# Tuning a nanobody against molybdopterin synthase

The target is the catalytic subunit of a bacterial molybdopterin synthase, an enzyme of molybdenum cofactor biosynthesis.

Target sequence: MNRVTDDPIALEPLLTETADPSAGALVVFGGTVRDHHEGRRVAAIAYSAYRPMAERVLAELEAEVTERYGVQACRIVHRVGELAVGEESVVVVVRAAHRAEAFEAGRYAIDTLKVRAPFWKDEHYEDGTRAYQSGVPLAP

The site on the target spans a strand carrying W120 and K121, helical stretches bearing M53, E60, V115 and R116, and loop residues including R34, H37, E38, P118 and Y132.

Starting nanobody sequence: QLQLVESGGGLVQAGGSLRLSCTASGSTVMMGWFRQGPGKEREFVAVIYHVNGKIYYVDSVKGRFTISRDNAKNTLYLQMNSLKSEDTAVYYCAAIADDPDNHNYWGKGTRVTVSS

Backbone model:
């Protein structure tokens, strides 16, 4: 499964792909589009990325998390394109021997992804305006 | 709210050099350059991460362009050497802010014209 996708993120394939009999813990984090941002109602969010770079960055992060925490699996999938409210933009799956490293790895993965992963977002508000109000709108 | 101010664009002959600058008014987790040529979509050029300084380039500029950052001045640079007519574009500074939502910000752009 690619780390960057145009499609809705399917959790079940990620759970199957990461299954490991030696892992006693599973942690899943999902980031979802909220119905508001800075007090304004949101209609959608557009995500874009330079895919070769984004795939590499996510792969490096997965490997770093796995080595740092000794987990059996760390898989990260991020969606690009236009997402509606409630859709998942990112899913992190961690399989670990025990719950302590599972939670720590999952937290580290999403926190680090937020500051390292090169995904550019633009909120589309219900009144027809966008979060990037003073610049040139991005073309996908 | 983060402000990005570019400078350094201009007219240059093929084979020449220009240095672009972009000053950010606040903290960022990454900064980079995009460009939009005549009749083309905006494309990625280069990015640098704040924390570890890691750099990525689009293949078409590798070996000719160098991105760098002065963290003390919150200023991003793009040294463009061996310029080609294909490099003619409006160059945009971009940043991801160091805030809970990691907002994207864009400058107004600076025009680079490479003449033959």
């Amino acid at each position: 499964m690619n780390r960057v996708t145009d499609d809705p993120i399917a959790l079940e394939p990620l759970l199957t792909e990461t299954a490991d009999p030696s892992a006693g813990a599973l942690v899943v984090f999902g980031g979802t589009v909220r119905d508001h941002h800075e007090g304004r109602r949101v209609a959608a969010i557009a995500y874009s990325a330079y895919r070769p770079m984004a795939e590499r960055v996510l792969a490096e992060l997965e490997a770093e998390v796995t080595e740092r925490y000794g987990v059996q699996a760390c898989r990260i999938v991020h969606r690009v394109g236009e997402l509606a409210v409630g859709e998942e933009s990112v899913v992190v799956v961690v399989r670990a021997a025990h719950r302590a490293e599972a939670f720590e790895a999952g937290r580290y993965a999403i926190d680090t992804l937020k500051v390292r992963a090169p995904f550019w977002k633009d909120e589309h508000y219900e009144d027809g305006t966008r979060a990037y109000q003073s610049g040139v709108p991005l073309a996908p | 709210q983060l402000q990005l101010v570019e400078s350094g664009g201009g007219l240059v002959q093929a084979g020449g050099s220009l240095r672009l600058s972009c000053t950010a008014s606040g903290s960022t987790v990454m900064m980079g350059w995009f460009r939009q040529g005549p009749g083309k979509e905006r494309e990625f050029v280069a990015v640098i991460y704040h924390v570890n300084g890691k750099i990525y380039y689009v293949d078409s500029v590798k070996g000719r362009f160098t991105i760098s950052r002065d963290n003390a001045k919150n200023t991003l640079y793009l040294q463009m050497n061996s310029l080609k007519s294909e490099d003619t574009a409006v160059y945009y500074c971009a940043a991801i802010a160091d805030d809970p939502d990691n907002h994207n910000y864009w400058g107004k752009g600076t025009r680079v014209t490479v003449s033959s």

Residues are numbered sequentially along each chain, without an antibody numbering scheme. Each design added a mutation to the template, meaning the best nanobody so far. All structures and outcomes were computed, and none was confirmed by experiment.

## Design 1: N104F

The binder's N104 lay against target W120 and K121 and hydrogen-bonded to the K121 backbone. With phenylalanine there, the modelled interface deteriorated. The new residue could not be placed reliably, but a bulky ring unable to form that side-chain hydrogen bond probably suited the strand poorly.

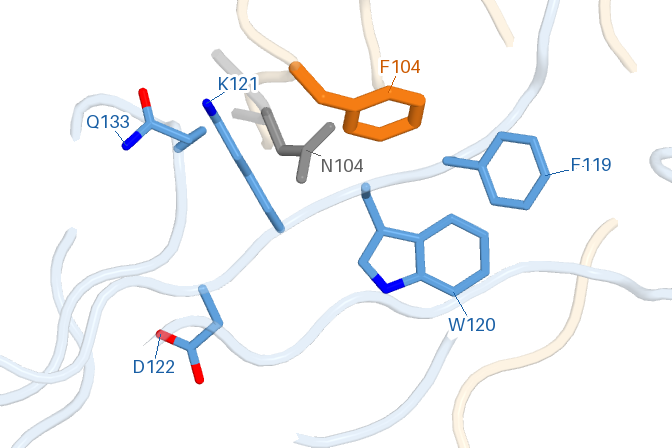
N104F near target F119, W120 and K121, with the old side chain in gray, the new one in orange and target residues in blue. Each close-up shows one of several predicted models, with close polar atoms joined by dashes; the text counts only contacts that most of the models share.

## Design 2: Y49K

Y49 of the binder rested on target R116 and hydrogen-bonded to its backbone. The modelled interface deteriorated when lysine replaced it. The resulting geometry was uncertain, although a positive charge beside arginine is a plausible cause.

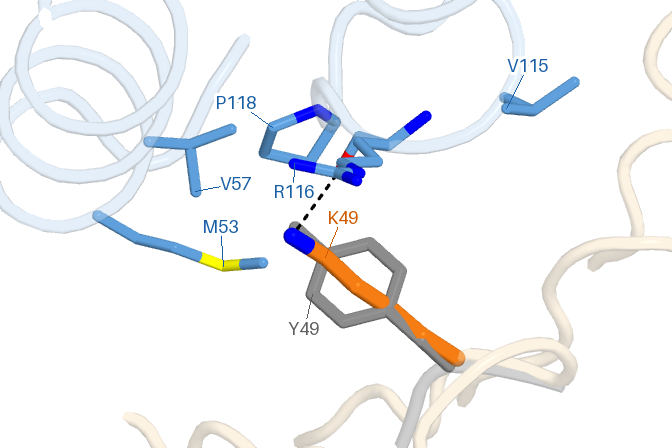
Y49K beside target V115, R116 and P118.

## Design 3: H103T

The binder's H103 met target H37 through both packing and a hydrogen bond. Threonine left the modelled interface essentially unchanged, and the template stayed. T103 only grazed target H37 and E38, and binder N104 stopped packing against target K121, suggesting that these interactions brought little net benefit here.

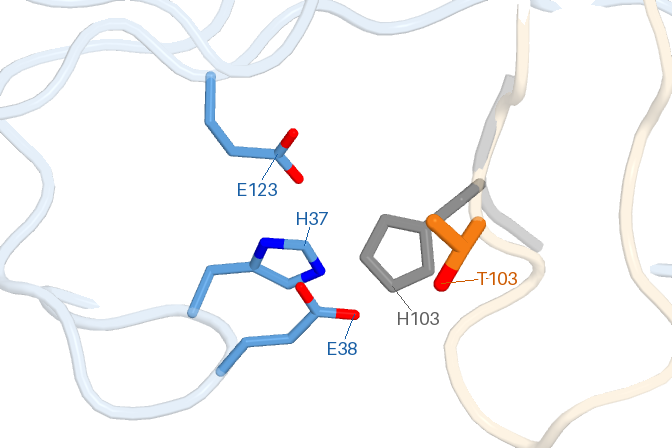
H103T with target H37, E38 and E123.

## Design 4: Y49I

Isoleucine replaced binder Y49, which leaned on target R116 and hydrogen-bonded to its backbone. The modelled interface improved greatly, and this design became the template. I49 still touched R116, while the nanobody shifted and its M30 gained contact with target V115 and A117. A smaller, uncharged side chain may have allowed a closer fit that outweighed the lost hydrogen bond.

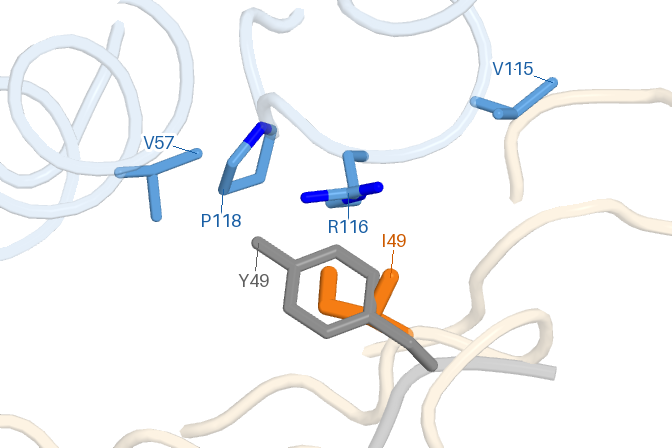
Y49I among target V57, V115, R116 and P118.

## Design 5: A94I

Binder A94, which sat against target W120, was enlarged to isoleucine. The modelled interface held steady, so alanine remained. I94 touched the same tryptophan, and its extra carbons apparently added nothing useful.

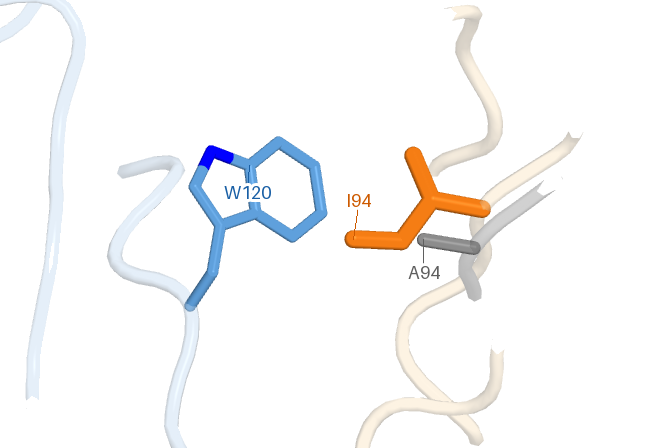
A94I next to target W120.

## Design 6: Y105R

The binder's Y105 only brushed target E38. Exchanging it for arginine made no real difference to the modelled interface, and tyrosine was retained. R105 did form a salt bridge with E38, but the cost of pulling both charges from water may have cancelled the benefit.

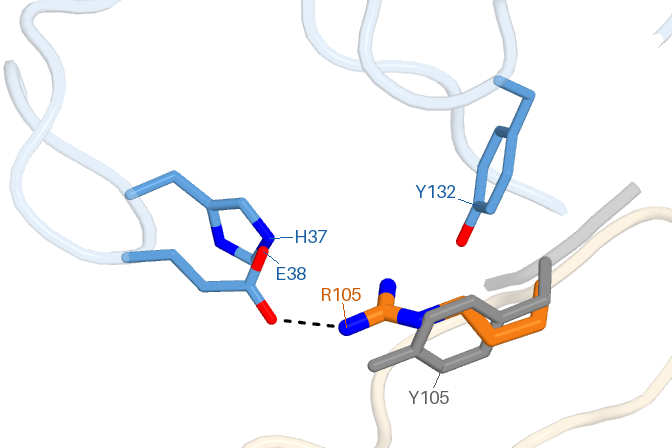
Y105R with target H37, E38 and Y132.

## Design 7: V47N

V47 of the binder made a hydrophobic contact with target M53. On mutation to asparagine, the modelled interface deteriorated. N47 still reached M53, but binder M30 traded target V115 and A117 for W120, and new contacts with target K114 and E38 did not compensate. A polar amide was probably a poor partner for methionine.

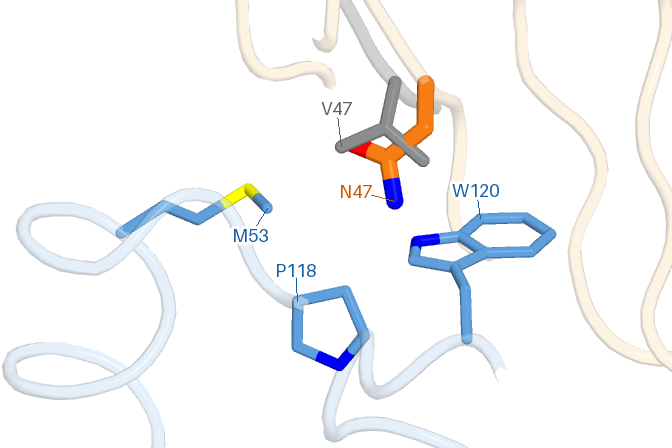
V47N near target M53, P118 and W120.

## Design 8: V51I

Binder V51, then in contact with target R116, was lengthened to isoleucine. The modelled interface stayed much the same, and the mutation was set aside. I51 touched target V115 as well as R116, so additional packing here seemed to matter little.

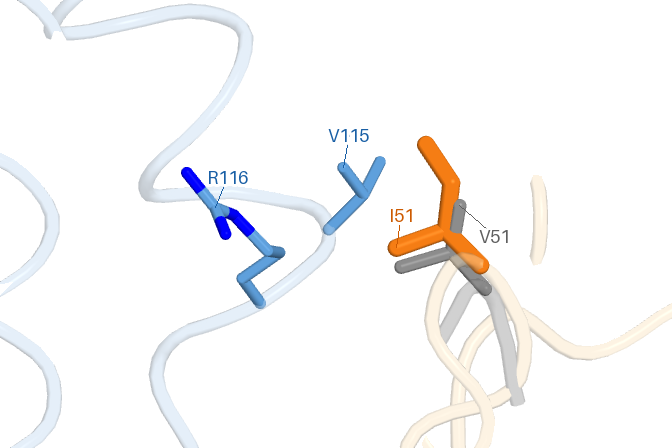
V51I beside target V115 and R116.

## Design 9: H103T

In the template carrying I49, binder H103 lay against target H37 and E38. With threonine in its place, the modelled interface improved, and the mutation was carried forward. T103 kept contact with H37, and binder D101 gained a salt bridge to target R34. The smaller residue may have let the loop settle in the shifted pose, which would explain why the same mutation had been neutral before.

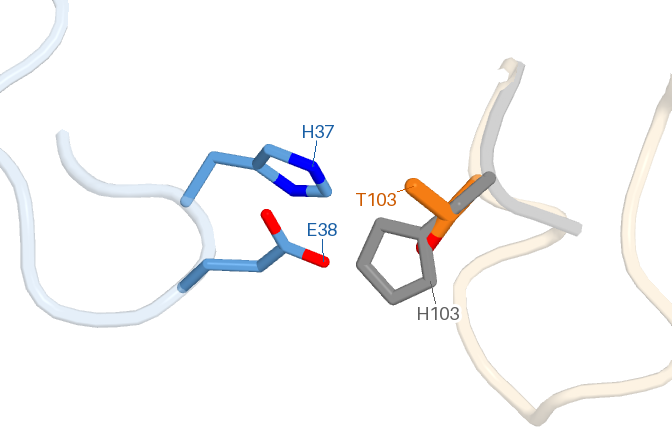
H103T next to target H37 and E38.

## Design 10: V51W

Tryptophan replaced binder V51, which now rested on target V115. The modelled interface deteriorated sharply. W51 lay against target R116 instead, binder I49 lost target P118, and binder M30 exchanged target A117 for W120. The large ring probably disturbed the fit of its neighbours in a way that isoleucine had not.

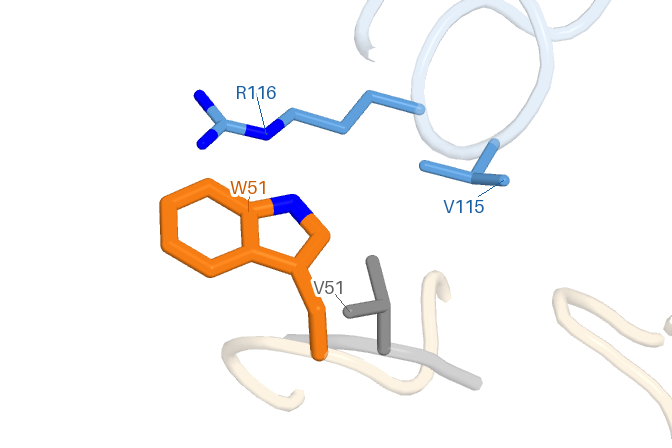
V51W with target V115 and R116.

## Design 11: K54R

The binder's K54 formed a salt bridge with target E60. Arginine left the modelled interface about where it was, so lysine stayed. R54 preserved the bridge but also approached the positive target R56. Either basic residue appeared adequate for pairing with the glutamate.

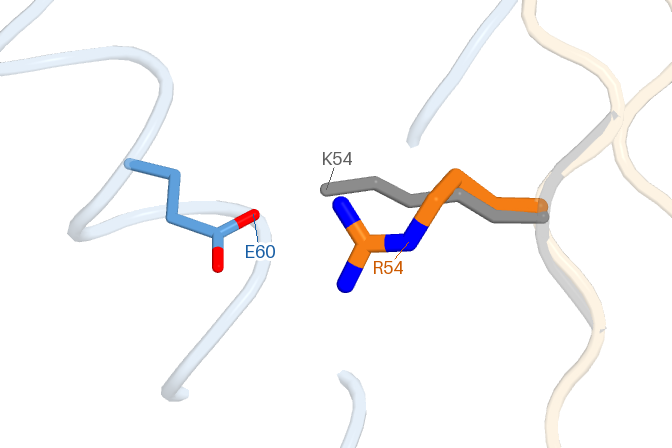
K54R near target E60.

## Design 12: D101K

Binder D101 formed a salt bridge with target R34, touched H37 and hydrogen-bonded to K121 through its own backbone. When lysine reversed the charge, the modelled interface deteriorated. K101 merely skimmed target E38 and K121, and binder M30, V51 and T103 also lost packing. The acid's pairing with R34 had likely helped anchor the loop.

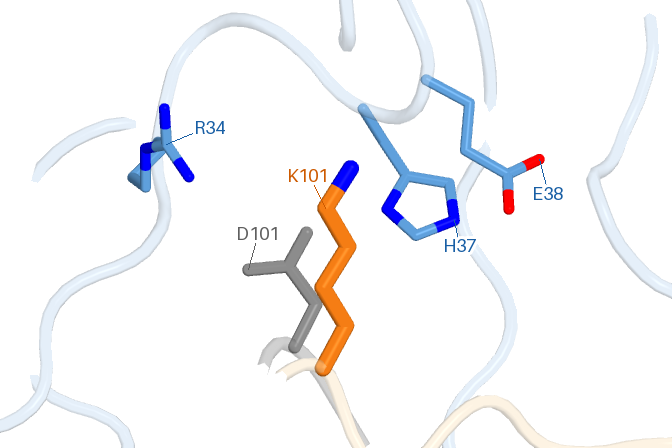
D101K among target R34, H37 and E38.

## Design 13: A95I

A95 of the binder, in marginal contact with target W120, became isoleucine. The modelled interface deteriorated. I95 found no stable partner on the target, and the nanobody shifted. Some contacts formed elsewhere, but binder I49, A94 and D101 lost interactions with target P118, W120 and K121, respectively. The added bulk may have acted indirectly, by distorting the base of the binding loop.

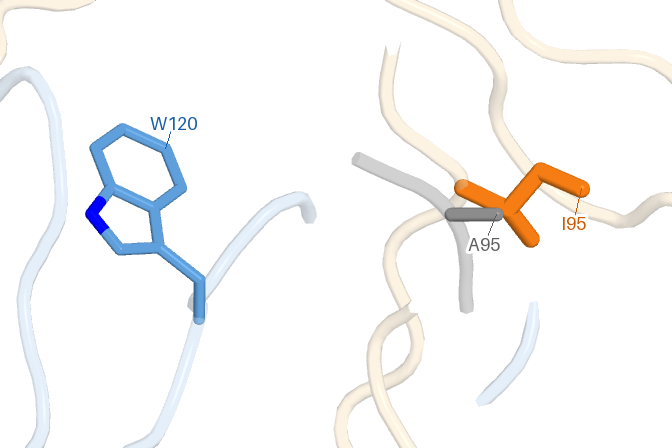
A95I with target W120.

## Design 14: I49V

Binder I49, nestled against target R116 and P118, was trimmed to valine. There was little change in the modelled interface, and isoleucine was kept. V49 retained only the R116 contact, suggesting that a compact hydrophobic side chain mattered more than reaching P118.

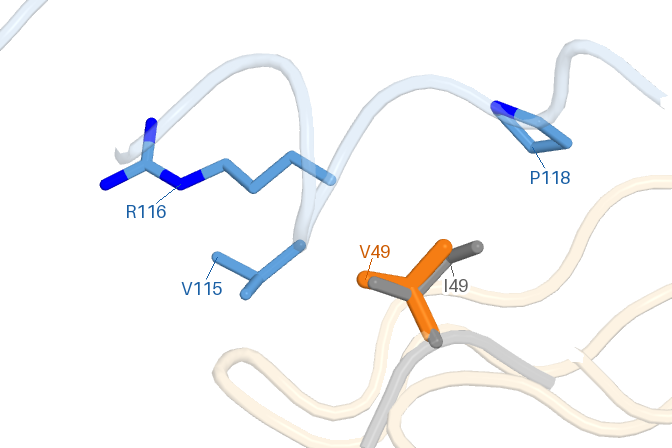
I49V beside target V115, R116 and P118.

## Design 15: V51N

Asparagine replaced binder V51, which touched target V115. The modelled interface was comparable, so the template kept valine. N51 contacted target V115 and R116 and hydrogen-bonded to the latter. Taken with isoleucine and tryptophan, this suggested a position more sensitive to bulk than to polarity.

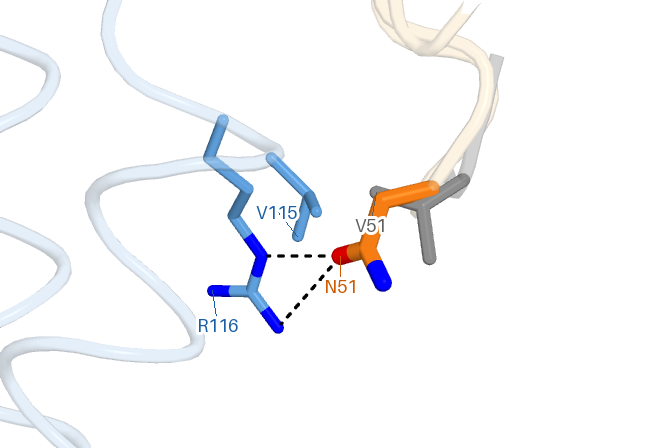
V51N near target V115 and R116.

## Design 16: N102F

The binder's N102 lay alongside target K114. With phenylalanine, the modelled interface neither improved nor deteriorated appreciably, and asparagine stayed. F102 reached target V115 as well as K114, so there seemed to be room for a ring but little reward for it.

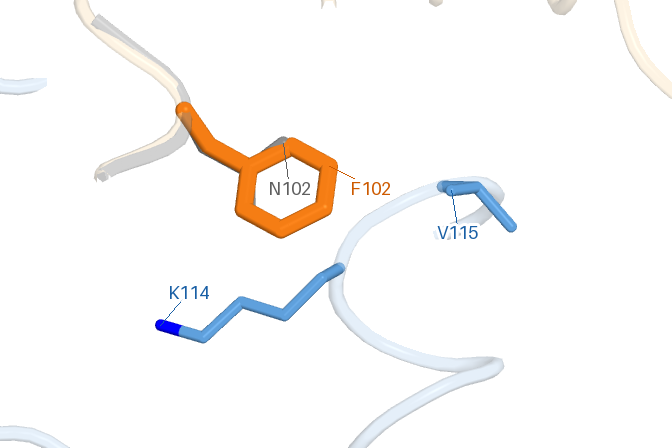
N102F next to target K114 and V115.

## Design 17: N104T

Binder N104 rested on target W120 and hydrogen-bonded to the K121 backbone. Threonine improved the modelled interface and entered the template. T104 preserved both interactions and added packing against K121, while binder V47 gained contact with target P118 and W120. Unlike phenylalanine, threonine offered a hydrogen-bonding group on a short side chain, which probably fitted the strand more snugly.

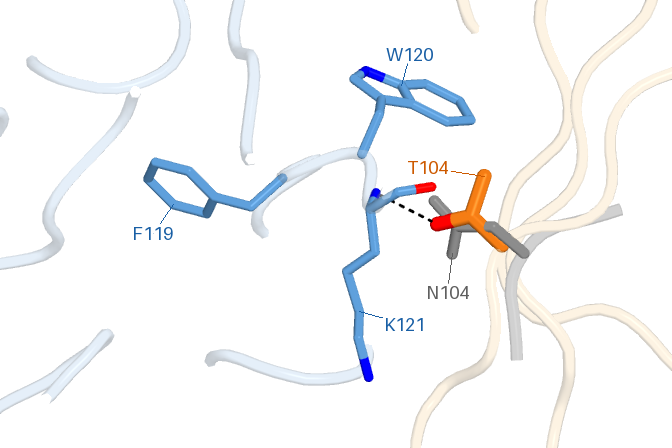
N104T with target F119, W120 and K121.

## What this target wants from a binder

The best design carried Y49I/H103T/N104T. Its modelled interface was greatly improved over the start and was predicted with confidence.

Final nanobody sequence: QLQLVESGGGLVQAGGSLRLSCTASGSTVMMGWFRQGPGKEREFVAVIIHVNGKIYYVDSVKGRFTISRDNAKNTLYLQMNSLKSEDTAVYYCAAIADDPDNTTYWGKGTRVTVSS

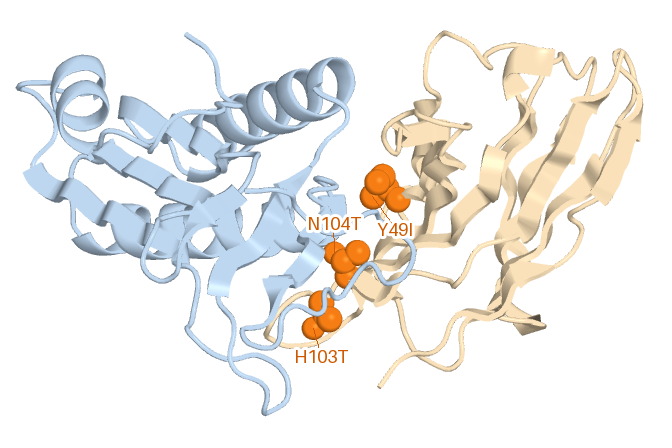
The whole final complex, with the target in pale blue, the binder in pale orange and the Y49I/H103T/N104T side chains as orange spheres.

The modelled interface centred on target W120, surrounded by binder F34, V47, A94, I96, T104 and W106. Beside it, binder D101, T104 and W106 hydrogen-bonded to target K121, while binder M30 and I49 covered the target stretch from V115 to P118.

On the binder, the predictions favored compact hydrophobic residues at 47 and 49, and threonine at 103 and 104, facing target H37 and the strand. They also favored aspartate at binder position 101 opposite target R34, and accepted either lysine or arginine at 54 opposite target E60.

They disfavored large rings at binder positions 51 and 104, added bulk at 95, a polar amide at 47, and lysine at 49 or 101. Extra contacts at 51, 102 and 105 brought no clear gain. Every retained mutation made a side chain smaller and came with new contacts elsewhere, so the predictions appeared to favor residues that let the whole binding surface settle against the target.